# Side-chain changes in an antibody Fv modelled against TcaA

The target is the teicoplanin resistance associated membrane protein TcaA from Staphylococcus aureus.

Target sequence: MKNKLIEFFAGYSLANNAAFNQSDFDFVSSYIKKGSSFYDDVKKRVSKGSLMMISSPQIIDAEKHGDKITATVRLINENGKQVDKEYELEQGSQDRLQLIKTSEK

Starting Fv sequence: VH: QVQLQESGPGLVAPSQSLSITCTVSGFSFSSLPLNWVRQPPGKGLEWLGMIFPGGLTTYNSALKSRLSISKDNSKSQVFLKMNSLHTDDTARYYCARVGEYGLLYWGQGTTVTVSS VL: DIVLTQSPASLSASVGETVTITCRASGNVYQDLAWYQQKQGKSPQLLVYYASTLADGVPSRFSGSGSGTQYSLKINSLQPDDFGSYYCQHQSYGFTFGGGTKLEIK

Predicted starting complex, target first:
């Protein structure tokens, strides 16, 4: 589980930052569950150029509850500040991970 | 365990197109992009572009008009095409894959010489 | 586009010395800064990622540091195997490599 989360957040951070750099939400869309409020929020931010950066993600803690995973991730945000964020993920078929929700710790 | 191997034409004439194949083995990651990097003789590394698992690409802005990166998931292959070659496109061409962090997996590279 | 400027471009040092290589970014790269070592005739190898985290198997005499636009790689107690070229690289706004630093034995 931990190695899959590390790989997921490495890929997600690159995809997220590409989406904002290229103004194209489709770079990151597969990392977020369609229909979630987070999906719509990120799509809106990309379309408006309201920068969101996810840099140097480090998994601090993770818990699994059925098909749901809660991960605390330490990262550098768009203001250059280290923050801890809590992410909720859903694990679907073939162990595919998608983000559902994020909140600040 | 992850291995990358580039296969290219060796020698290509100016104004023609370059095609290089990167074959990936070891394990499959659908979440992580694959990159192309080149190094002219005696010079530094130059990033060319990358392809994300979903097929979207980003390119070095200086070369974008001449580059195309694509993939075939069924063969575990990624392709680089560069059009309108010049002699200063002579370089060793690498594919490199993002691991859990940074460009962790590199091929040995393949040398392409652009000459009449 | 972010430009990475490495300093120095070349460096001569003796075994046992400590050296520092710097990488200055034209804009904030948010610690998404990696360092690679390339020995002559070989593919690059990842040394440091996220500015300061060592890749697996890299000796602890290597250390990375920095934030914002200023980053450095420090090599303590140089060994013969450490001579070669070093590149910084960021991945915040696409990918860019620094111009490289050639570390030669004195």
């Amino acid at each position: 589980m931990k190695n899959k989360l590390i790989e997921f957040f490495a890929g997600y951070s690159l995809a997220n930052n590409a989406a904002f750099n290229q103004s194209d939400f489709d770079f990151v869309s597969s990392y977020i569950k369609k229909g979630s409020s987070f999906y719509d929020d990120v799509k809106k931010r990309v379309s408006k150029g309201s920068l969101m950066m996810i840099s140097s993600p480090q998994i601090i803690d993770a818990e699994k509850h059925g098909d749901k995973i809660t991960a605390t991730v330490r990262l550098i945000n768009e203001n250059g500040k280290q923050v801890d964020k809590e992410y909720e993920l859903e694990q679907g078929s073939q162990d595919r991970l998608q983000l559902i929700k994020t909140s600040e710790k | 365990q992850v291995q990358l191997q580039e296969s290219g034409p060796g020698l290509v004439a100016p104004s023609q197109s370059l095609s290089i194949t990167c074959t990936v083995s070891g394990f499959s990651f659908s979440s992580l992009p694959l990159n192309w990097v080149r190094q002219p003789p005696g010079k530094g590394l130059e990033w060319l572009g990358m392809i994300f698992p979903g097929g979207l690409t980003t390119y070095n802005s200086a070369l974008k008009s001449r580059l195309s990166i694509s993939k075939d998931n069924s063969k575990s292959q990624v392709f680089l095409k560069m059009n309108s070659l010049h002699t200063d496109d002579t370089a060793r061409y690498y594919c490199a894959r993002v691991g859990e962090y940074g460009l962790l997996y590199w091929g040995q590279g393949t040398t392409v010489t652009v000459s009449s | 586009d972010i430009v990475l400027t490495q300093s120095p471009a070349s460096l001569s040092a003796s075994v046992g010395e400590t050296v520092t290589i710097t990488c200055r970014a034209s804009g904030n790269v948010y610690q998404d800064l990696a360092w690679y070592q390339q020995k002559q005739g070989k593919s690059p190898q990842l040394l440091v990622y996220y500015a300061s985290t060592l890749a697996d198997g890299v000796p602890s005499r290597f250390s990375g540091s920095g934030s914002g636009t200023q980053y450095s790689l420090k090599i303590n107690s140089l060994q013969p195997d450490d001579f070669g070229s070093y590149y910084c690289q960021h991945q915040s706004y696409g990918f860019t490599f620094g111009g490289g630093t050639k570390l030669e034995i004195k």

All structures and effects on binding described here come from computation rather than experiment.

## CDR-L1 at the target loop around Ser56

Trial 1 changes L:tyrosine 30 to alanine in the starting design, which is the first template, or best design so far. (H: and L: mark the antibody's heavy and light chains, unprefixed residue numbers are the target's, and each chain is numbered sequentially.) The tyrosine contacts Met53, Ser55, Ile76, Glu78 and Gly80 and makes a backbone hydrogen bond to Ser56. Predicted affinity is about the same, so the template stays. Alanine retains the hydrogen bond and the Ile76 contact, suggesting that the ring adds little.

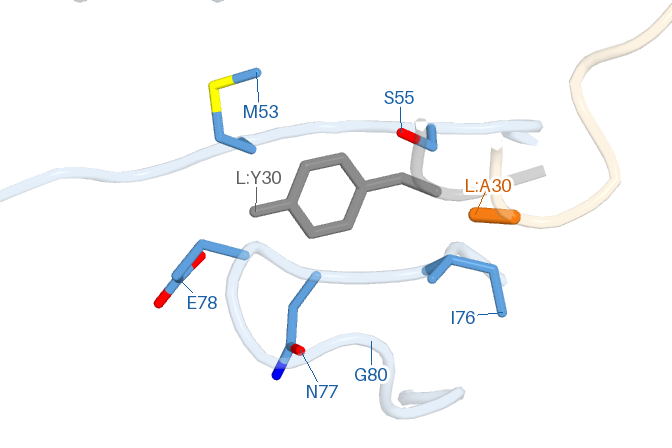
L:tyrosine 30 (gray) to alanine (orange), with target residues including Met53, Ser55 and Ile76 in blue. Each close-up shows one of several predicted models, with close polar atoms joined by dashes; some don't hold up in repeat predictions, and the text doesn't count them.

Trial 2 changes L:tyrosine 30 to phenylalanine, removing only the hydroxyl from the ring that lies against Met53 and Ile76. The change is computed to be neutral and is not kept. Every contact except Met53 persists, so the hydroxyl appears dispensable.

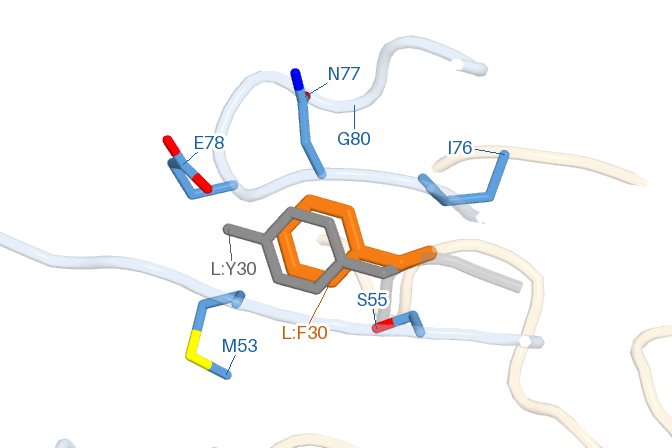
L:tyrosine 30 to phenylalanine, beside target Met53, Ser55, Ile76 and Glu78.

Trial 3 changes L:glutamine 31 to lysine. The glutamine touches Ile76 and makes a backbone hydrogen bond to Ser56. The variant is predicted to bind about as tightly as the template, which stands. Lysine finds no stable partner. Elsewhere, H:Arg97 forms a salt bridge with Glu7, H:Glu100 leaves that like-charged residue, and L:Tyr93 reaches Asn17 and Ala18. These gains may offset the local loss.

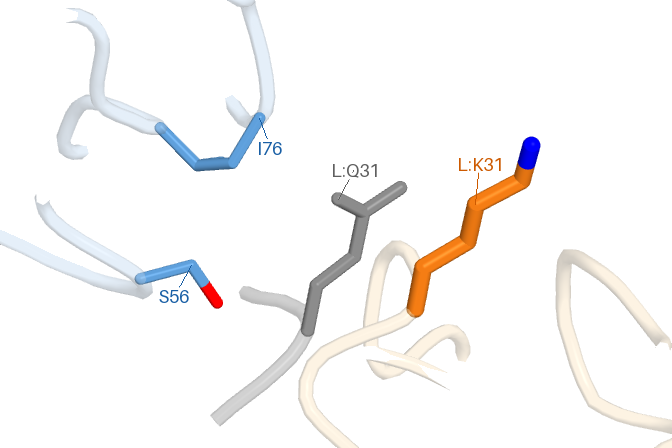
L:glutamine 31 to lysine, with target Ser56 and Ile76.

Trial 4 changes L:tyrosine 30 to asparagine, replacing the ring that spans Met53, Ile76 and Gly80 with a small amide. Predicted affinity holds steady, and the template is retained. Asparagine touches Ser55 and Ile76 but lacks the Ser56 hydrogen bond, so neither that bond nor the ring seems essential.

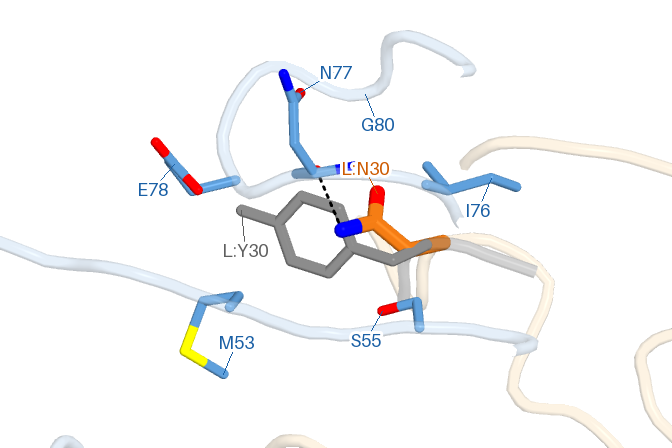
L:tyrosine 30 to asparagine, near target Ser55, Ile76 and Gly80.

## CDR-H2 and other loops on the target helices

Trial 5 changes H:phenylalanine 52 to proline. The phenyl ring rests on a hydrophobic patch formed by Leu14, Ala15, Ala18 and Phe27. Predicted affinity decreases sharply, and the change is discarded. The variant cannot be placed reliably on the target, so its contacts are unknown. Loss of nonpolar burial and distortion of the backbone by proline are both plausible causes.

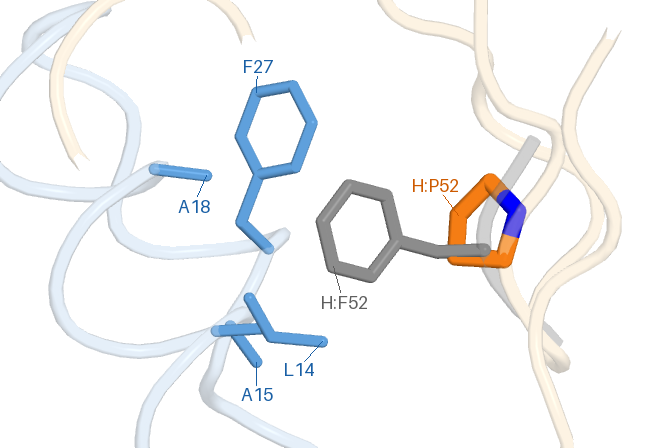
H:phenylalanine 52 to proline, superimposed on the template's pose, with target Leu14, Ala15, Ala18 and Phe27.

Trial 6 changes H:serine 31 to glutamate and H:phenylalanine 52 to tyrosine. The serine makes a backbone hydrogen bond to target Tyr31, while the phenylalanine covers the hydrophobic patch. This variant is predicted to bind more weakly and is dropped. Both new residues keep the old contacts, which therefore do not explain the result. Burying a hydroxyl or adding negative charge near Glu7 could be costly, but the two changes are not separated.

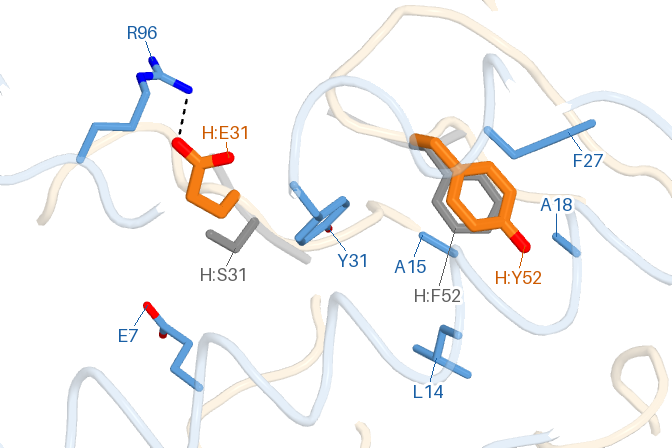
H:phenylalanine 52 to tyrosine and H:serine 31 to glutamate, with target residues including Glu7, Leu14, Phe27 and Tyr31.

Trial 7 changes H:leucine 56 to proline and L:serine 92 to aspartate. The leucine lies against Asp26 and Phe27, whereas the serine only grazes Asn17, Met53 and Ser55. Predicted affinity increases, and both changes enter the template. Proline keeps the leucine's partners and may stiffen its loop, while aspartate makes a backbone hydrogen bond to Asn17. The H:Arg97 salt bridge forms, H:Glu100 withdraws from Glu7, L:Tyr93 gains Asn17 and Ala18, and L:Gln31 loses its Ser56 bond. Similar shifts bring no net benefit in trial 3, so they may not explain the gain, and neither change can be credited alone.

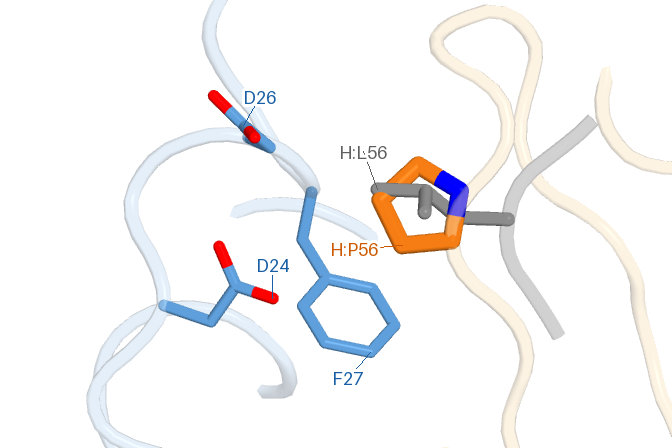
H:leucine 56 to proline, with target Asp24, Asp26 and Phe27.

Trial 8 changes H:threonine 57 to arginine and L:aspartate 92 to isoleucine. The threonine brushes Phe27, and the aspartate holds the backbone bond to Asn17. The pair is computed to be neutral and is not adopted. Arginine remains marginal, and isoleucine trades the Asn17 bond for contact with Met53. Elsewhere, packing is gained at Ala10, Leu14 and Met53, while a Tyr31 contact and hydrogen bonds to Ser56 and Pro57 disappear. These exchanges may roughly cancel.

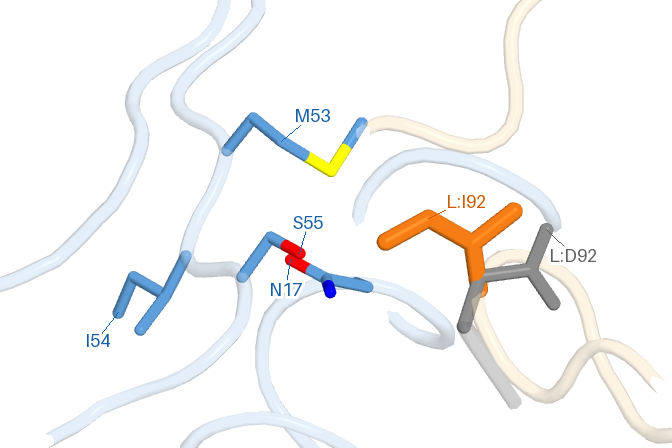
L:aspartate 92 to isoleucine, with target Asn17, Met53, Ile54 and Ser55.

## The rim near Ser56, Glu7 and Asp26

Trial 9 changes L:glutamine 31 to lysine in the current template, where the glutamine only skims Ser56. Predicted affinity is essentially unchanged, and glutamine stays. Lysine is equally peripheral, which probably explains the indifference.

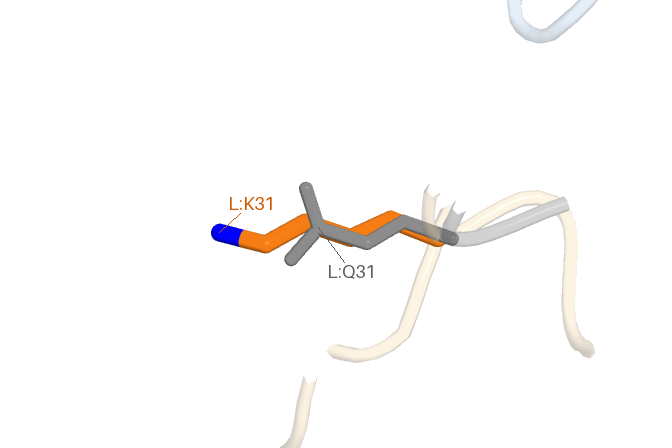
L:glutamine 31 to lysine, with no target residue near enough to be drawn.

Trial 10 changes H:leucine 32 to tyrosine and L:glutamine 91 to methionine. The old residues contact Glu7 and Leu14, respectively. The variant is predicted to bind about as tightly as the template and is set aside. Tyrosine adds a hydrogen bond to Glu7, and methionine still touches Leu14. L:Gln31 and L:Asp32 gain hydrogen bonds to the loop bearing Ser55 and Ser56, but L:Asp92 loses its Asn17 bond and L:Phe95 leaves Leu14. The two changes could each be neutral or could oppose one another.

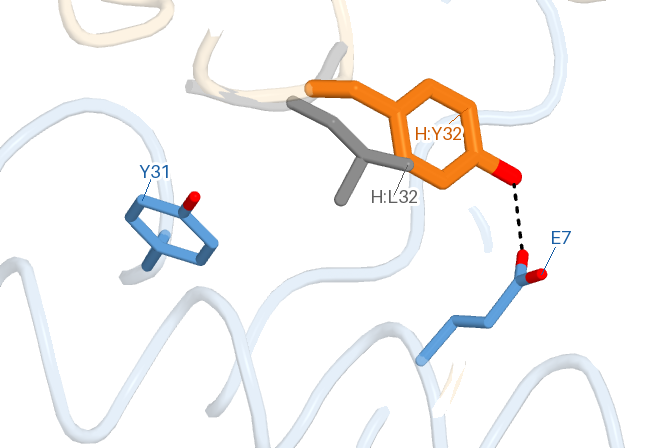
H:leucine 32 to tyrosine, with target Glu7 and Tyr31.

Trial 11 changes H:glutamate 100 to leucine at a position touching Ile6. The computed effect on binding is negligible, so the template stands. Leucine reaches Asn3 and Glu7 as well as Ile6, but these added partners are polar and may offer a hydrophobic side chain little.

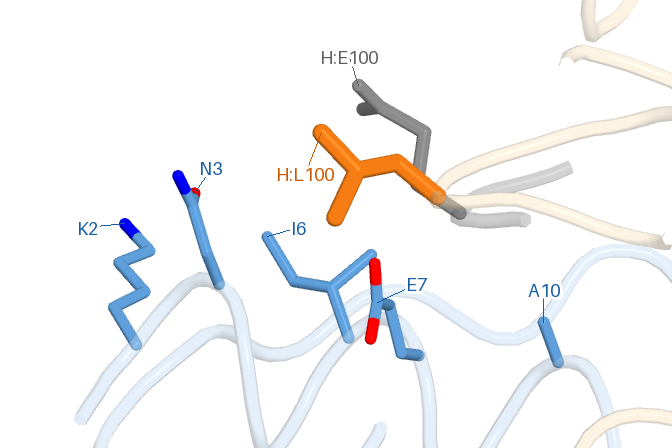
H:glutamate 100 to leucine, near target Asn3, Ile6 and Glu7.

Trial 12 changes H:proline 56 to tryptophan and L:tyrosine 30 to glutamine. The proline sits against Asp26 and Phe27, and the tyrosine contacts Ile76 and Gly80, with a backbone bond to Ser56. The combination is computed to be strongly unfavorable and is rejected. Tryptophan keeps the proline's partners, glutamine makes only glancing contacts, and L:Asp32 gains a hydrogen bond to Ser56. The earlier tolerance for replacing L:Tyr30 points toward excess bulk or lost rigidity at H:56, although that tolerance applies to a different template and neither change is isolated.

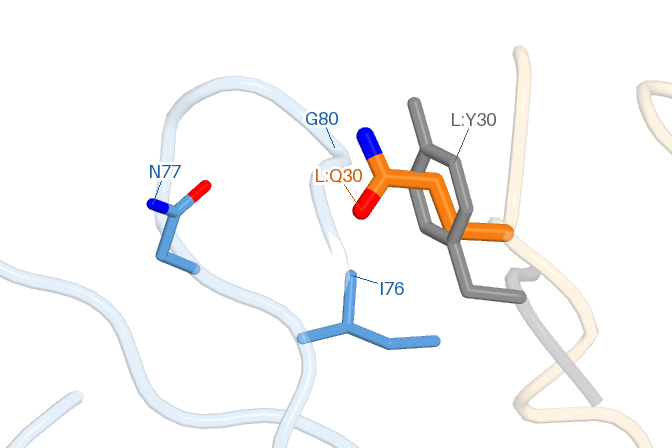
L:tyrosine 30 to glutamine, with target Ile76, Asn77 and Gly80.

Trial 13 changes only H:leucine 32 to tyrosine, where the leucine lies against Glu7. The variant is predicted to bind more tightly and becomes the template. Tyrosine preserves the packing and adds a hydrogen bond to Glu7, probably suiting an acidic partner better than a purely nonpolar side chain does. By comparison, L:Met91 appears to cancel this benefit in trial 10.

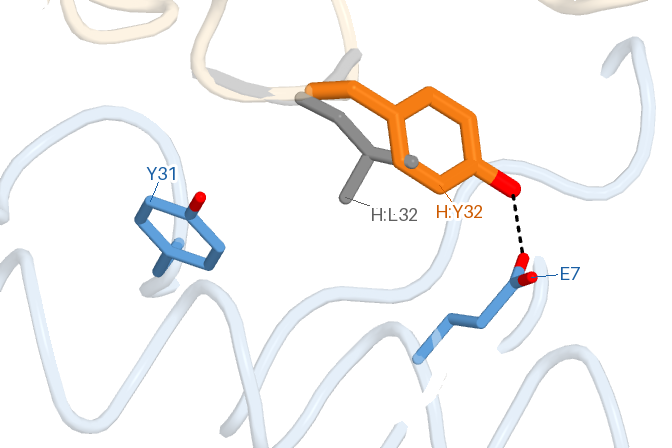
H:leucine 32 to tyrosine, beside target Glu7 and Tyr31.

## The surface around Leu14

Trial 14 changes H:phenylalanine 52 to valine and H:valine 98 to threonine. The phenylalanine covers Leu14, Ala15, Ala18 and Phe27, and H:Val98 contacts Ala10 and Leu14. The variant is predicted to bind far more weakly and is discarded. H:Val52 reaches only Ala15 and Phe27, while H:Thr98 scarcely meets Leu14. Both changes withdraw nonpolar surface from Leu14, a likely cause of the loss, though their shares are unknown.

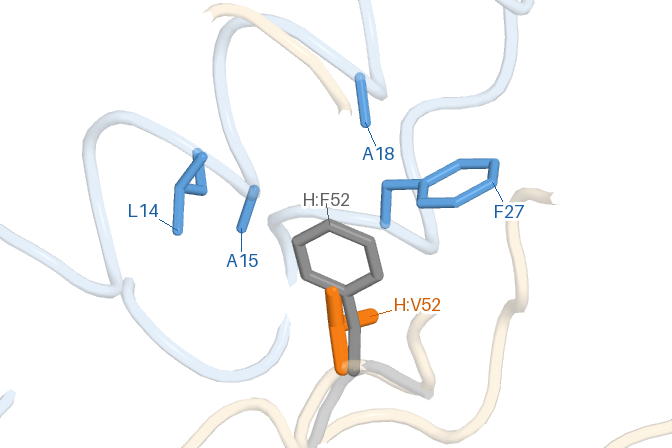
H:phenylalanine 52 to valine, with target Leu14, Ala15, Ala18 and Phe27.

Trial 15 changes L:glutamine 91 to phenylalanine at another position contacting Leu14. Predicted affinity decreases, and glutamine is retained. The ring still touches Leu14. As in trial 10, L:Gln31 and L:Asp32 gain hydrogen bonds to the Ser55–Ser56 loop while L:Asp92 loses its Asn17 bond. A hydrophobic replacement may therefore shift how the light chain sits. The lost bond alone is a doubtful explanation, since trial 8 gives it up without net cost.

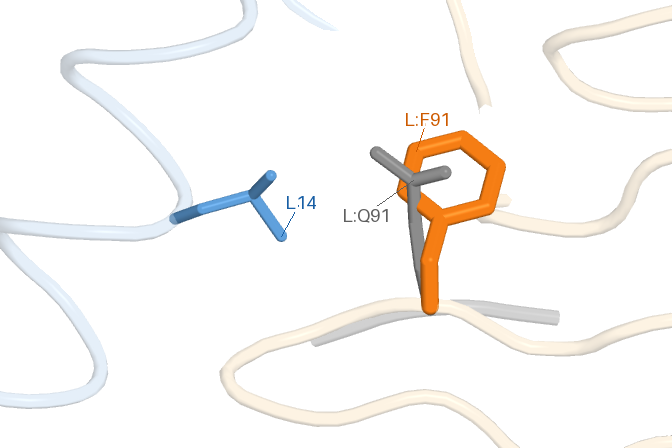
L:glutamine 91 to phenylalanine, with target Leu14.

## The whole interface

The best design is that of trial 13, which carries H:leucine 32 to tyrosine, H:leucine 56 to proline and L:serine 92 to aspartate. It is predicted to bind far more tightly than the starting Fv, and its interface is modelled with confidence.

Final Fv sequence: VH: QVQLQESGPGLVAPSQSLSITCTVSGFSFSSYPLNWVRQPPGKGLEWLGMIFPGGPTTYNSALKSRLSISKDNSKSQVFLKMNSLHTDDTARYYCARVGEYGLLYWGQGTTVTVSS VL: DIVLTQSPASLSASVGETVTITCRASGNVYQDLAWYQQKQGKSPQLLVYYASTLADGVPSRFSGSGSGTQYSLKINSLQPDDFGSYYCQHQDYGFTFGGGTKLEIK

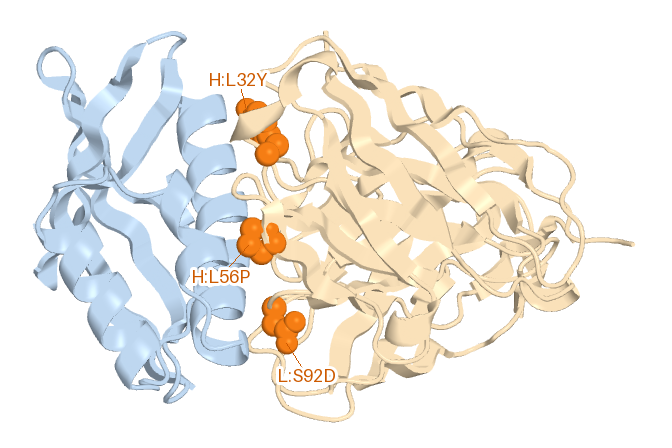
The final complex, with the target in pale blue, the Fv in pale orange and side chains that differ from the start as orange spheres.

The predictions favor hydrophobic cover for target Leu14, Ala15, Ala18 and Phe27, centered on H:Phe52 and supported by H:Val98 and L:Phe95. At Glu7 they favor a side chain that can both pack and donate a hydrogen bond, as H:Tyr32 does alongside the H:Arg97 salt bridge. Compact H:Pro56 and L:Asp92, whose backbone bonds to Asn17, are favored as a pair. Glutamine is preferred over methionine or phenylalanine at L:91, despite its nonpolar partner.

The predictions argue against replacing H:Phe52 and, less certainly because these changes come paired with others, against tryptophan at H:56, threonine at H:98 and glutamate at H:31. The single changes tried at L:30, L:31 and H:100 leave predicted affinity about level, so more contacts at the rim should not by themselves be expected to tighten binding.